The target is the transcription regulator PadR N-terminal domain-containing protein from Bacillota.

Target sequence: MPREQFQNLTEPMYYILISLIEERCGVDIMASVEEISKGRVKVGPGTLYALLGRFEKEGIIRETEVVGRKRSYIITNKGLEILKDEYNRLILLVEDGKSFLGGYNNGIGK

Starting nanobody, numbered sequentially along the chain: DVQLQASGGGSVQAGGSLRLSCVASQNVKNFGLIGWYRQVPGSQRERVALIIFDNPNYAGSVEGRFTISRDNAKNSIYLQMNNLKPEDSAVYYCRAQDDDHYWGQGTQVTVSS

All structures and outcomes here are computed predictions of the interface, and none has been tested by experiment.

## Variant 1: position 98

Serine in place of the binder's Asp98, in CDR3, leaves the ranking about level. Both residues only graze the target's Asn77, so the carboxylate appears to contribute little. The starting design remains the parent, the best design so far, on which the next variant is built.

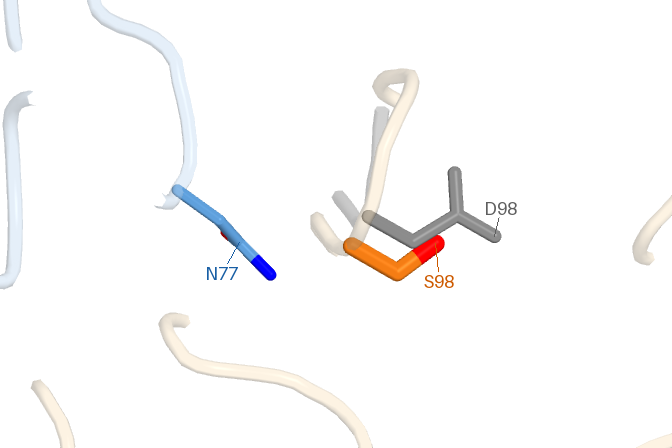
Serine in place of Asp98 beside Asn77, with the old side chain gray, the new one orange and the target blue. Each close-up shows one of several predicted models, with close polar atoms joined by dashes; the text counts only contacts that most of the models share.

## Variant 2: position 97

Methionine in place of Gln97, in CDR3, brings no clear change. Glutamine hydrogen-bonds to the backbone of the target's Ile75, whereas methionine rests against Ile75, Thr76 and Leu80. The added packing may roughly repay the lost bond. Gln97 stays.

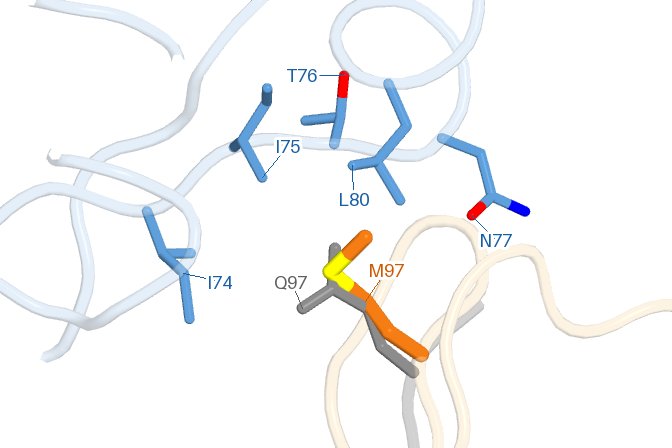
Methionine in place of Gln97, with target residues Ile75, Thr76 and Leu80.

## Variant 3: positions 100 and 101

With tyrosine in place of Asp100 and leucine in place of His101, both in CDR3, the design ranks higher. A salt bridge to the target's Arg62 gives way to tyrosine packing against the same residue, and position 101 shifts from the target's Ile74 to Glu23. Long charged side chains also offer surfaces to pack against, which may explain the benefit, though neither replacement can be credited alone. Both enter the parent.

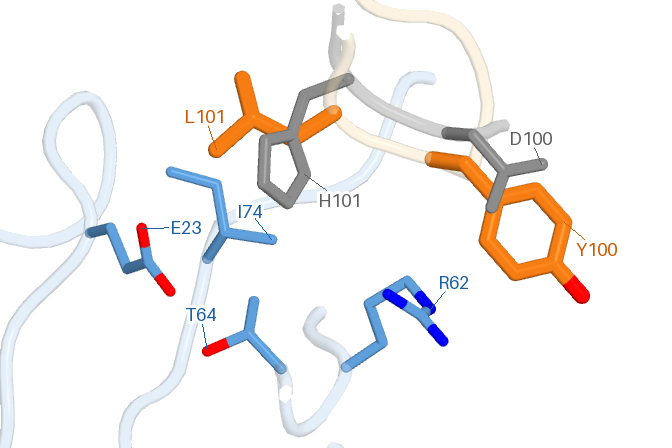
Tyrosine in place of Asp100 and leucine in place of His101, with the target's Glu23, Arg62 and Ile74.

## Variant 4: position 32

Tyrosine in place of Gly32, in CDR1, ranks about the same as the parent. The ring lies against the target's helical residues Asn77, Leu80 and Glu81, and hydrogen-bonds to Glu81. Glycine's backbone hydrogen bond to Asn77 disappears, however, perhaps cancelling the benefit. The parent is unchanged.

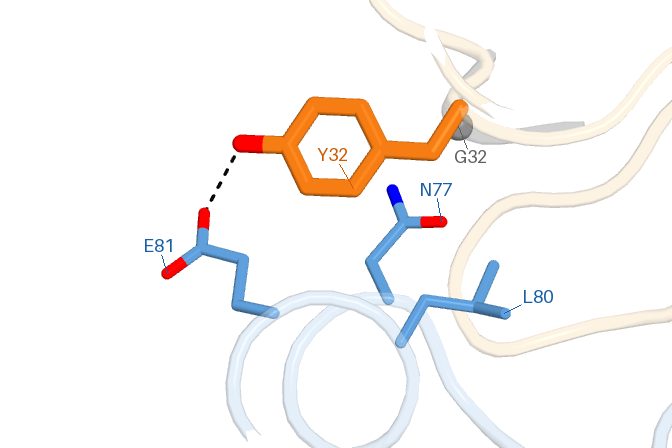
Tyrosine in place of Gly32, with the target's Asn77, Leu80 and Glu81.

## Variant 5: positions 32 and 50

Serine in place of Gly32, together with glutamine in place of Leu50 in CDR2, gives a predicted loss. Serine bonds to the target's Asn77, as glycine's backbone did, and glutamine trades a faint contact with the target's Ile21 for a hydrogen bond to Glu22. The binder's Leu101 gains the target's Ile74, but Leu33 loses the target's Leu80 and Tyr100 loses Arg62. That lost packing may outweigh the new contacts, and the pair is dropped.

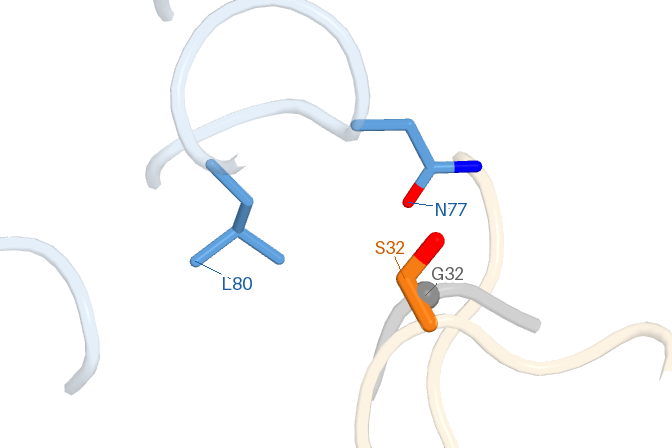
Serine in place of Gly32, with the target's Asn77 and Leu80.

## Variant 6: positions 52 and 99

Valine in place of Ile52 in CDR2 and arginine in place of Asp99 in CDR3 rank far lower. In the parent, Ile52 packs against the target's Ile21 and the backbone of Asp99 bonds to the target's Arg62. The variant cannot be placed reliably on the target. Valine may be too short, or arginine may be repelled by Arg62, and neither is kept.

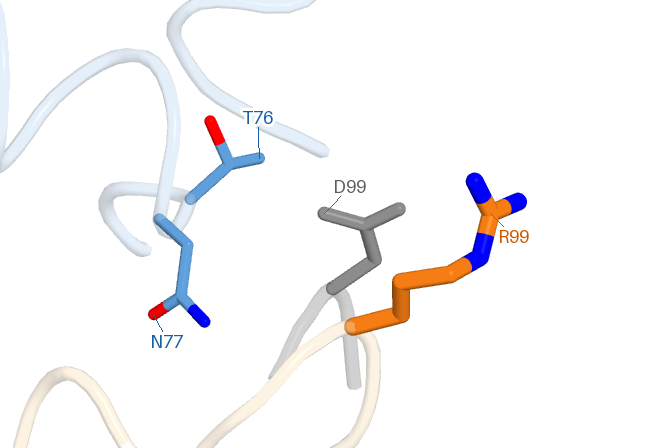
Arginine in place of Asp99, with the target's Thr76 and Asn77.

## Variant 7: position 97

Asparagine in place of Gln97 yields a predicted gain. The amide still bonds to the backbone of the target's Ile75, from a side chain one carbon shorter. The binder's Asn30 gains a backbone bond to the target's Asn77 and Leu101 reaches the target's Ile74, although Leu33 loses contact with Leu80. The shorter reach may let the loops settle more favorably. Asn97 joins the parent.

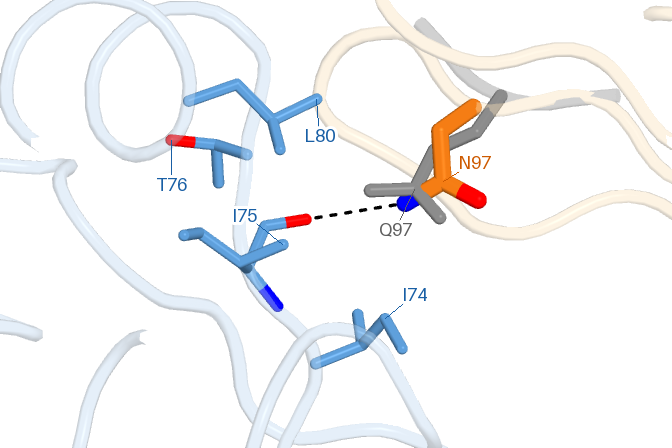
Asparagine in place of Gln97, with the target's Ile74, Ile75, Thr76 and Leu80.

## Variant 8: position 100

Histidine in place of Tyr100 makes little difference to the ranking. Either ring packs against the target's Arg62, suggesting that a flat side chain is enough and the tyrosine hydroxyl is dispensable. Tyr100 is retained.

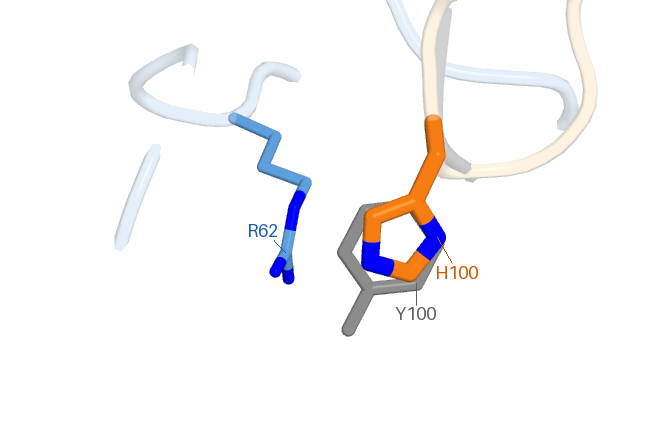
Histidine in place of Tyr100, beside the target's Arg62.

## Variant 9: position 32

Aspartate in place of Gly32 causes a large predicted loss. It hydrogen-bonds to the target's Asn77 but brings a negative charge close to Glu81. The binder's Asn30 and Asp98 lose their backbone bonds to Asn77, and Asn97 loses its bond to the target's Ile75. New contacts form, a salt bridge from the binder's Arg47 to Glu22 and a backbone bond from Asp98 to Arg62, suggesting that repulsion shifts the whole binder. Gly32 stays.

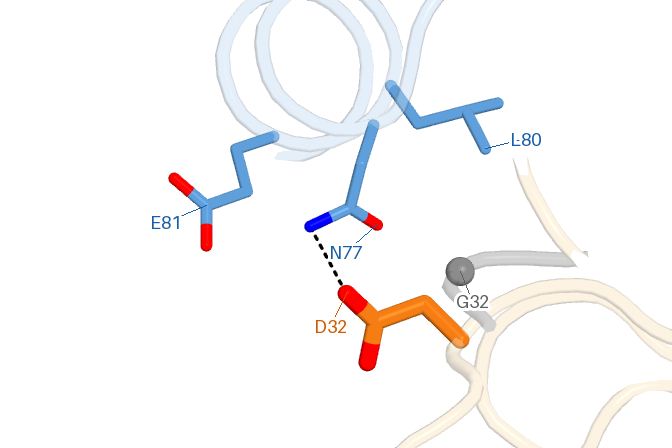
Aspartate in place of Gly32, with the target's Asn77, Leu80 and Glu81.

## Variant 10: positions 32 and 34

Tyrosine in place of Gly32 and valine in place of Ile34, both in CDR1, rank higher. Tyrosine packs against the target's Asn77 and Glu81 and bonds to Glu81, this time preserving the backbone bond to Asn77. The binder's Leu33 also regains the target's Leu80. Neither residue at position 34 makes steady contact with the target.

Tyrosine alone was neutral in an earlier parent, so the difference could come from Val34 acting indirectly, from Asn97, or from both. The two replacements are carried forward.

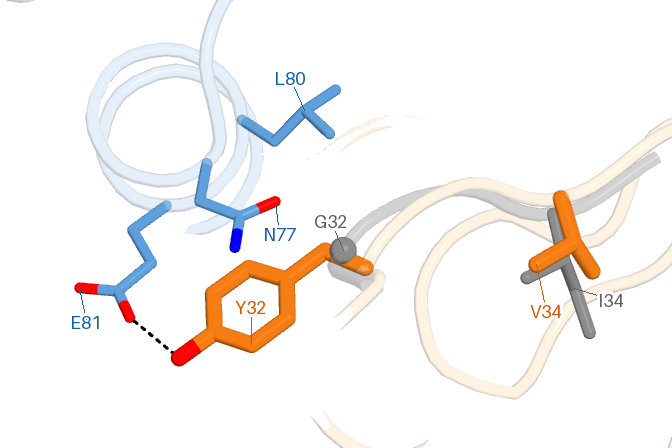
Tyrosine in place of Gly32 and valine in place of Ile34, with the target's Asn77, Leu80 and Glu81.

## Variant 11: positions 98 and 101

The ranking falls with glutamate in place of Asp98 and proline in place of Leu101. Position 98 keeps its backbone-to-backbone bond with the target's Asn77. Proline still touches the target's Ile74 but exchanges Glu23 for Thr64. Its rigid ring may strain CDR3, though the contacts do not settle the cause. The parent stands.

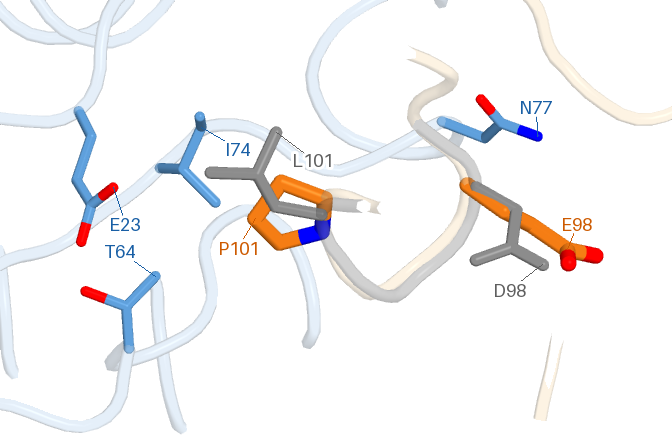
Glutamate in place of Asp98 and proline in place of Leu101, with the target's Glu23, Thr64, Ile74 and Asn77.

## Variant 12: positions 95 and 97

Methionine in place of Arg95 and phenylalanine in place of Asn97, both in CDR3, rank much lower. Arginine forms a salt bridge with the target's Glu22 and bonds to the backbone of Ile21, while methionine makes no lasting contact. Phenylalanine gives up the bond to the target's Ile75 to pack against Ile74, Thr76 and Leu80.

The binder's Asn30, Tyr32 and Asp98 also lose their backbone bonds to Asn77. New bonds to that residue from Asp98 and Asp99, and the extra packing, apparently cannot replace the original polar network. Both replacements are discarded.

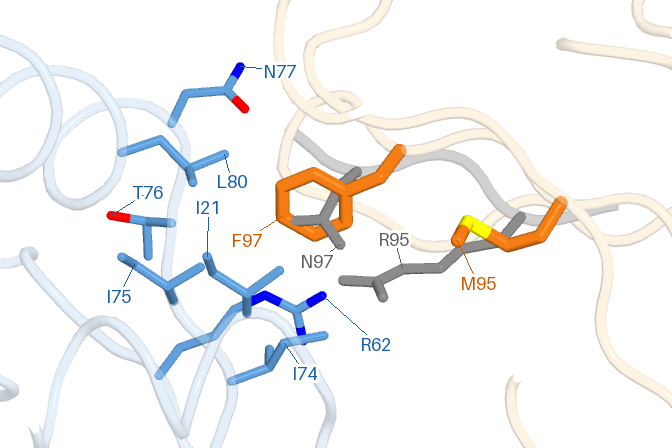
Methionine in place of Arg95 and phenylalanine in place of Asn97, with the target's Ile21, Ile74, Ile75, Thr76 and Leu80.

## Variant 13: position 53

Tyrosine in place of Phe53, in CDR2, produces a steep predicted loss. Phenylalanine lies against the target's Leu80, Glu81 and Lys84, but the variant has no dependable modelled position. Since the only addition is a hydroxyl, this site may lack room or a bonding partner for it. Phe53 remains.

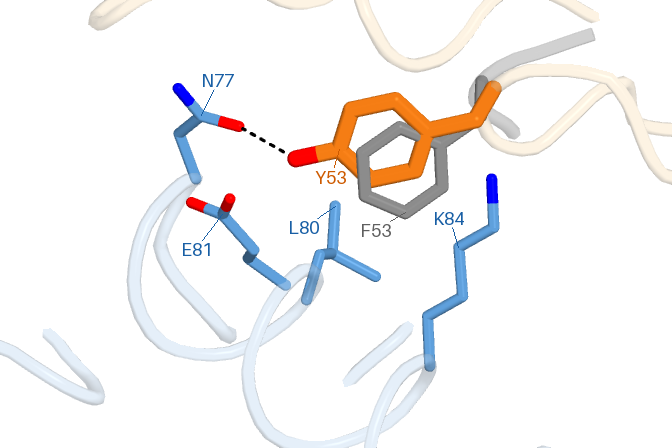
Tyrosine in place of Phe53, with the target's Leu80, Glu81 and Lys84.

## Variant 14: positions 97 and 99

With glutamate in place of Asn97 and serine in place of Asp99, the design ranks far below the parent. Asn97 bonds to the backbone of the target's Ile75, while Asp99 only brushes Arg62, Thr76 and Asn77. No convincing complex is predicted for the variant. Glutamate cannot donate a hydrogen bond as an amide does, which makes it a plausible but unproven cause. The pair is set aside.

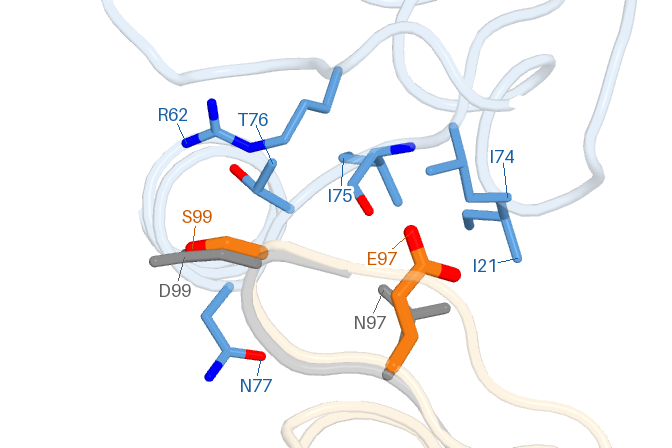
Glutamate in place of Asn97 and serine in place of Asp99, laid onto the parent's pose near the target's Arg62, Ile75, Thr76 and Asn77.

## Variant 15: positions 32 and 52

Arginine in place of Tyr32 and methionine in place of Ile52 rank lower. Arginine keeps the contacts with the target's Asn77 and replaces tyrosine's packing and hydrogen bond at Glu81 with a salt bridge. Methionine touches the target's Leu80 as well as Ile21. These contacts do not explain the loss, although both new side chains are more flexible and may cost more to hold still. Neither is adopted.

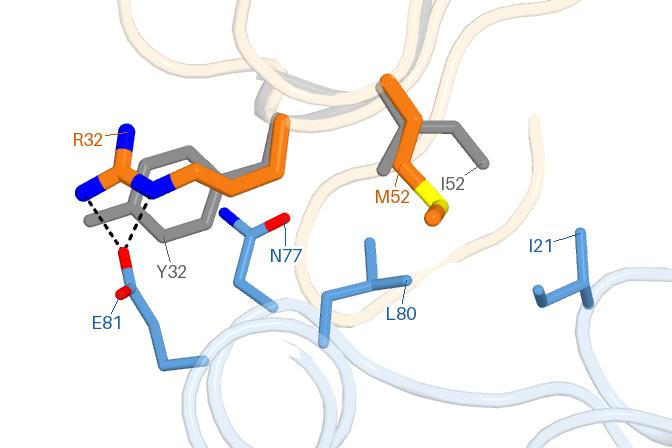
Arginine in place of Tyr32 and methionine in place of Ile52, with the target's Ile21, Asn77, Leu80 and Glu81.

## Variant 16: positions 30 and 99

Leucine in place of Asn30 in CDR1, with glutamine in place of Asp99, leaves the ranking essentially unchanged. Position 30 bonds to the target's Asn77 through its backbone, which leucine can do too. Gln99 adds a backbone bond to the target's Arg62, perhaps offsetting the contacts that the binder's Tyr32 and Phe53 lose with Glu81. The parent is kept.

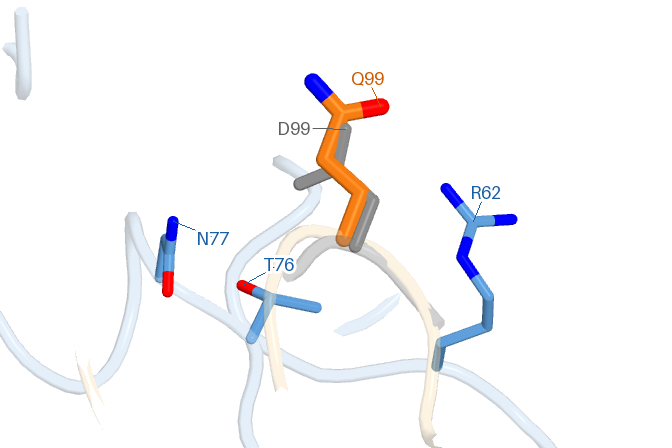
Glutamine in place of Asp99, with the target's Arg62, Thr76 and Asn77.

## Variant 17: position 95

Leucine in place of Arg95 brings a large predicted loss. Leucine can form neither the salt bridge to the target's Glu22 nor the side-chain bond to the backbone of Ile21, and the binder's placement becomes uncertain. This single replacement supports the reading that Arg95 anchors the interface, and the arginine stays.

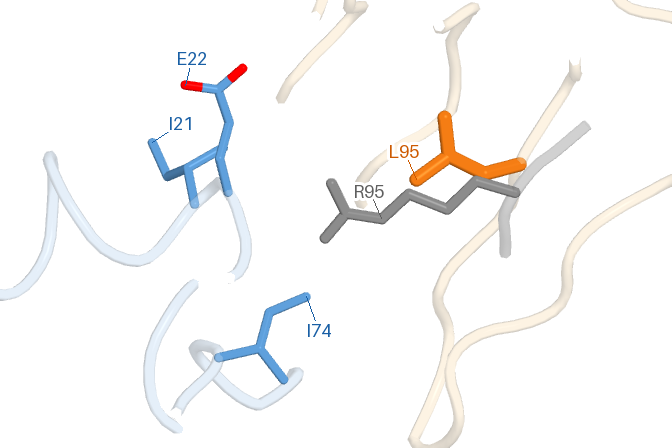
Leucine in place of Arg95, with the target's Ile21, Glu22 and Ile74.

## Variant 18: positions 99 and 101

Tyrosine in place of Asp99 and phenylalanine in place of Leu101 lower the ranking. Tyrosine turns a glancing contact into packing against the target's Arg62 and Thr76. Phenylalanine keeps the target's Ile74 but, like proline, trades Glu23 for Thr64. The binder's Tyr32 loses its hold on Glu81, so the extra bulk may tilt the binder. The parent is unchanged.

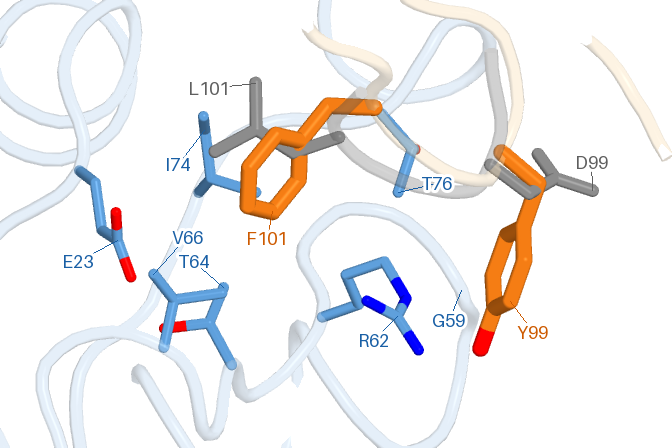
Tyrosine in place of Asp99 and phenylalanine in place of Leu101, with the target's Glu23, Arg62, Thr64, Ile74 and Thr76.

## Variant 19: positions 30 and 33

Aspartate in place of Asn30 and glycine in place of Leu33, both in CDR1, rank far lower. In the parent these positions supply a backbone bond to the target's Asn77 and packing against Leu80, but the variant finds no well-defined position. Glycine removes a hydrophobic side chain and may loosen the loop, while aspartate adds charge, and their effects cannot be separated. Neither is kept.

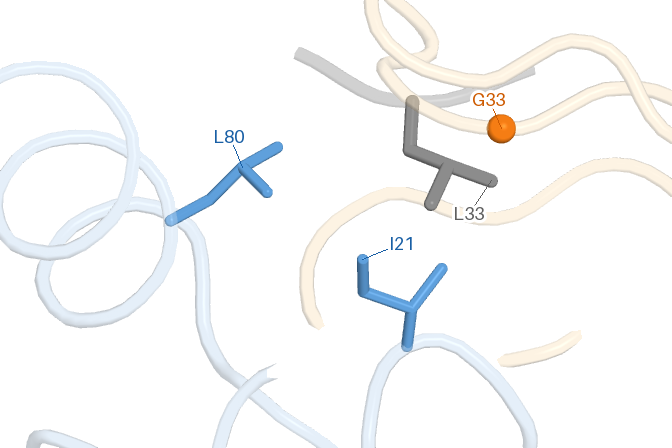
Glycine in place of Leu33, with the target's Ile21 and Leu80.

## The resulting design

The best design is variant 10, carrying Tyr32, Val34, Asn97, Tyr100 and Leu101. It ranks far higher than the starting nanobody, and its interface is predicted with confidence.

Final sequence: DVQLQASGGGSVQAGGSLRLSCVASQNVKNFYLVGWYRQVPGSQRERVALIIFDNPNYAGSVEGRFTISRDNAKNSIYLQMNNLKPEDSAVYYCRANDDYLYWGQGTQVTVSS

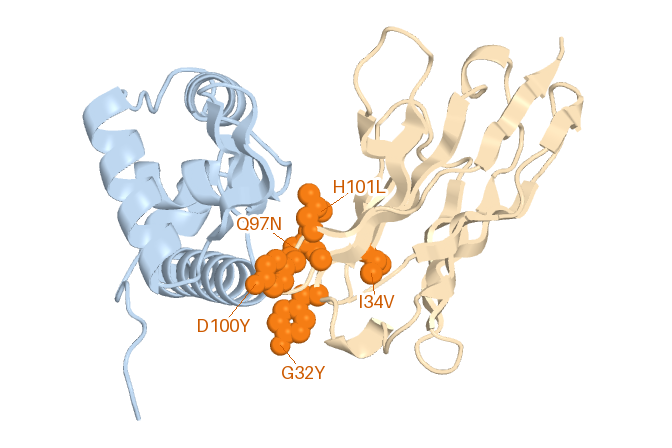
The final complex, with the target pale blue, the binder pale orange and the side chains that differ from the start as orange spheres.

## What the predictions favor

The predictions favor polar anchors beside closely fitted packing. At the target's Ile21 and Glu22 they call for arginine at binder position 95, accompanied by Tyr37 from the framework bonding to Glu22 and Ile52 packing against Ile21. A short amide at binder position 97 suits the backbone of the target's Ile75.

Along the target's helix, the backbones of binder residues 30, 32 and 98 bond to Asn77, so loop shape probably matters here. The binder's Leu33 and Phe53 cover Leu80, and Tyr32, in the company of Val34 and Asn97, adds packing and a hydrogen bond at Glu81. Tyrosine or histidine at binder position 100 suits the target's Arg62, and leucine at 101 spans Glu23 and Ile74.

The clearest things to avoid in the binder are a hydrophobic replacement for Arg95, a hydroxyl on Phe53 and an acidic residue at position 32, near the target's Glu81. Paired replacements suggest further caution about changing Ile52, removing the Leu33 side chain, or placing glutamate at 97 or proline or phenylalanine at 101. Added contacts often bring no predicted gain, particularly when established ones are lost.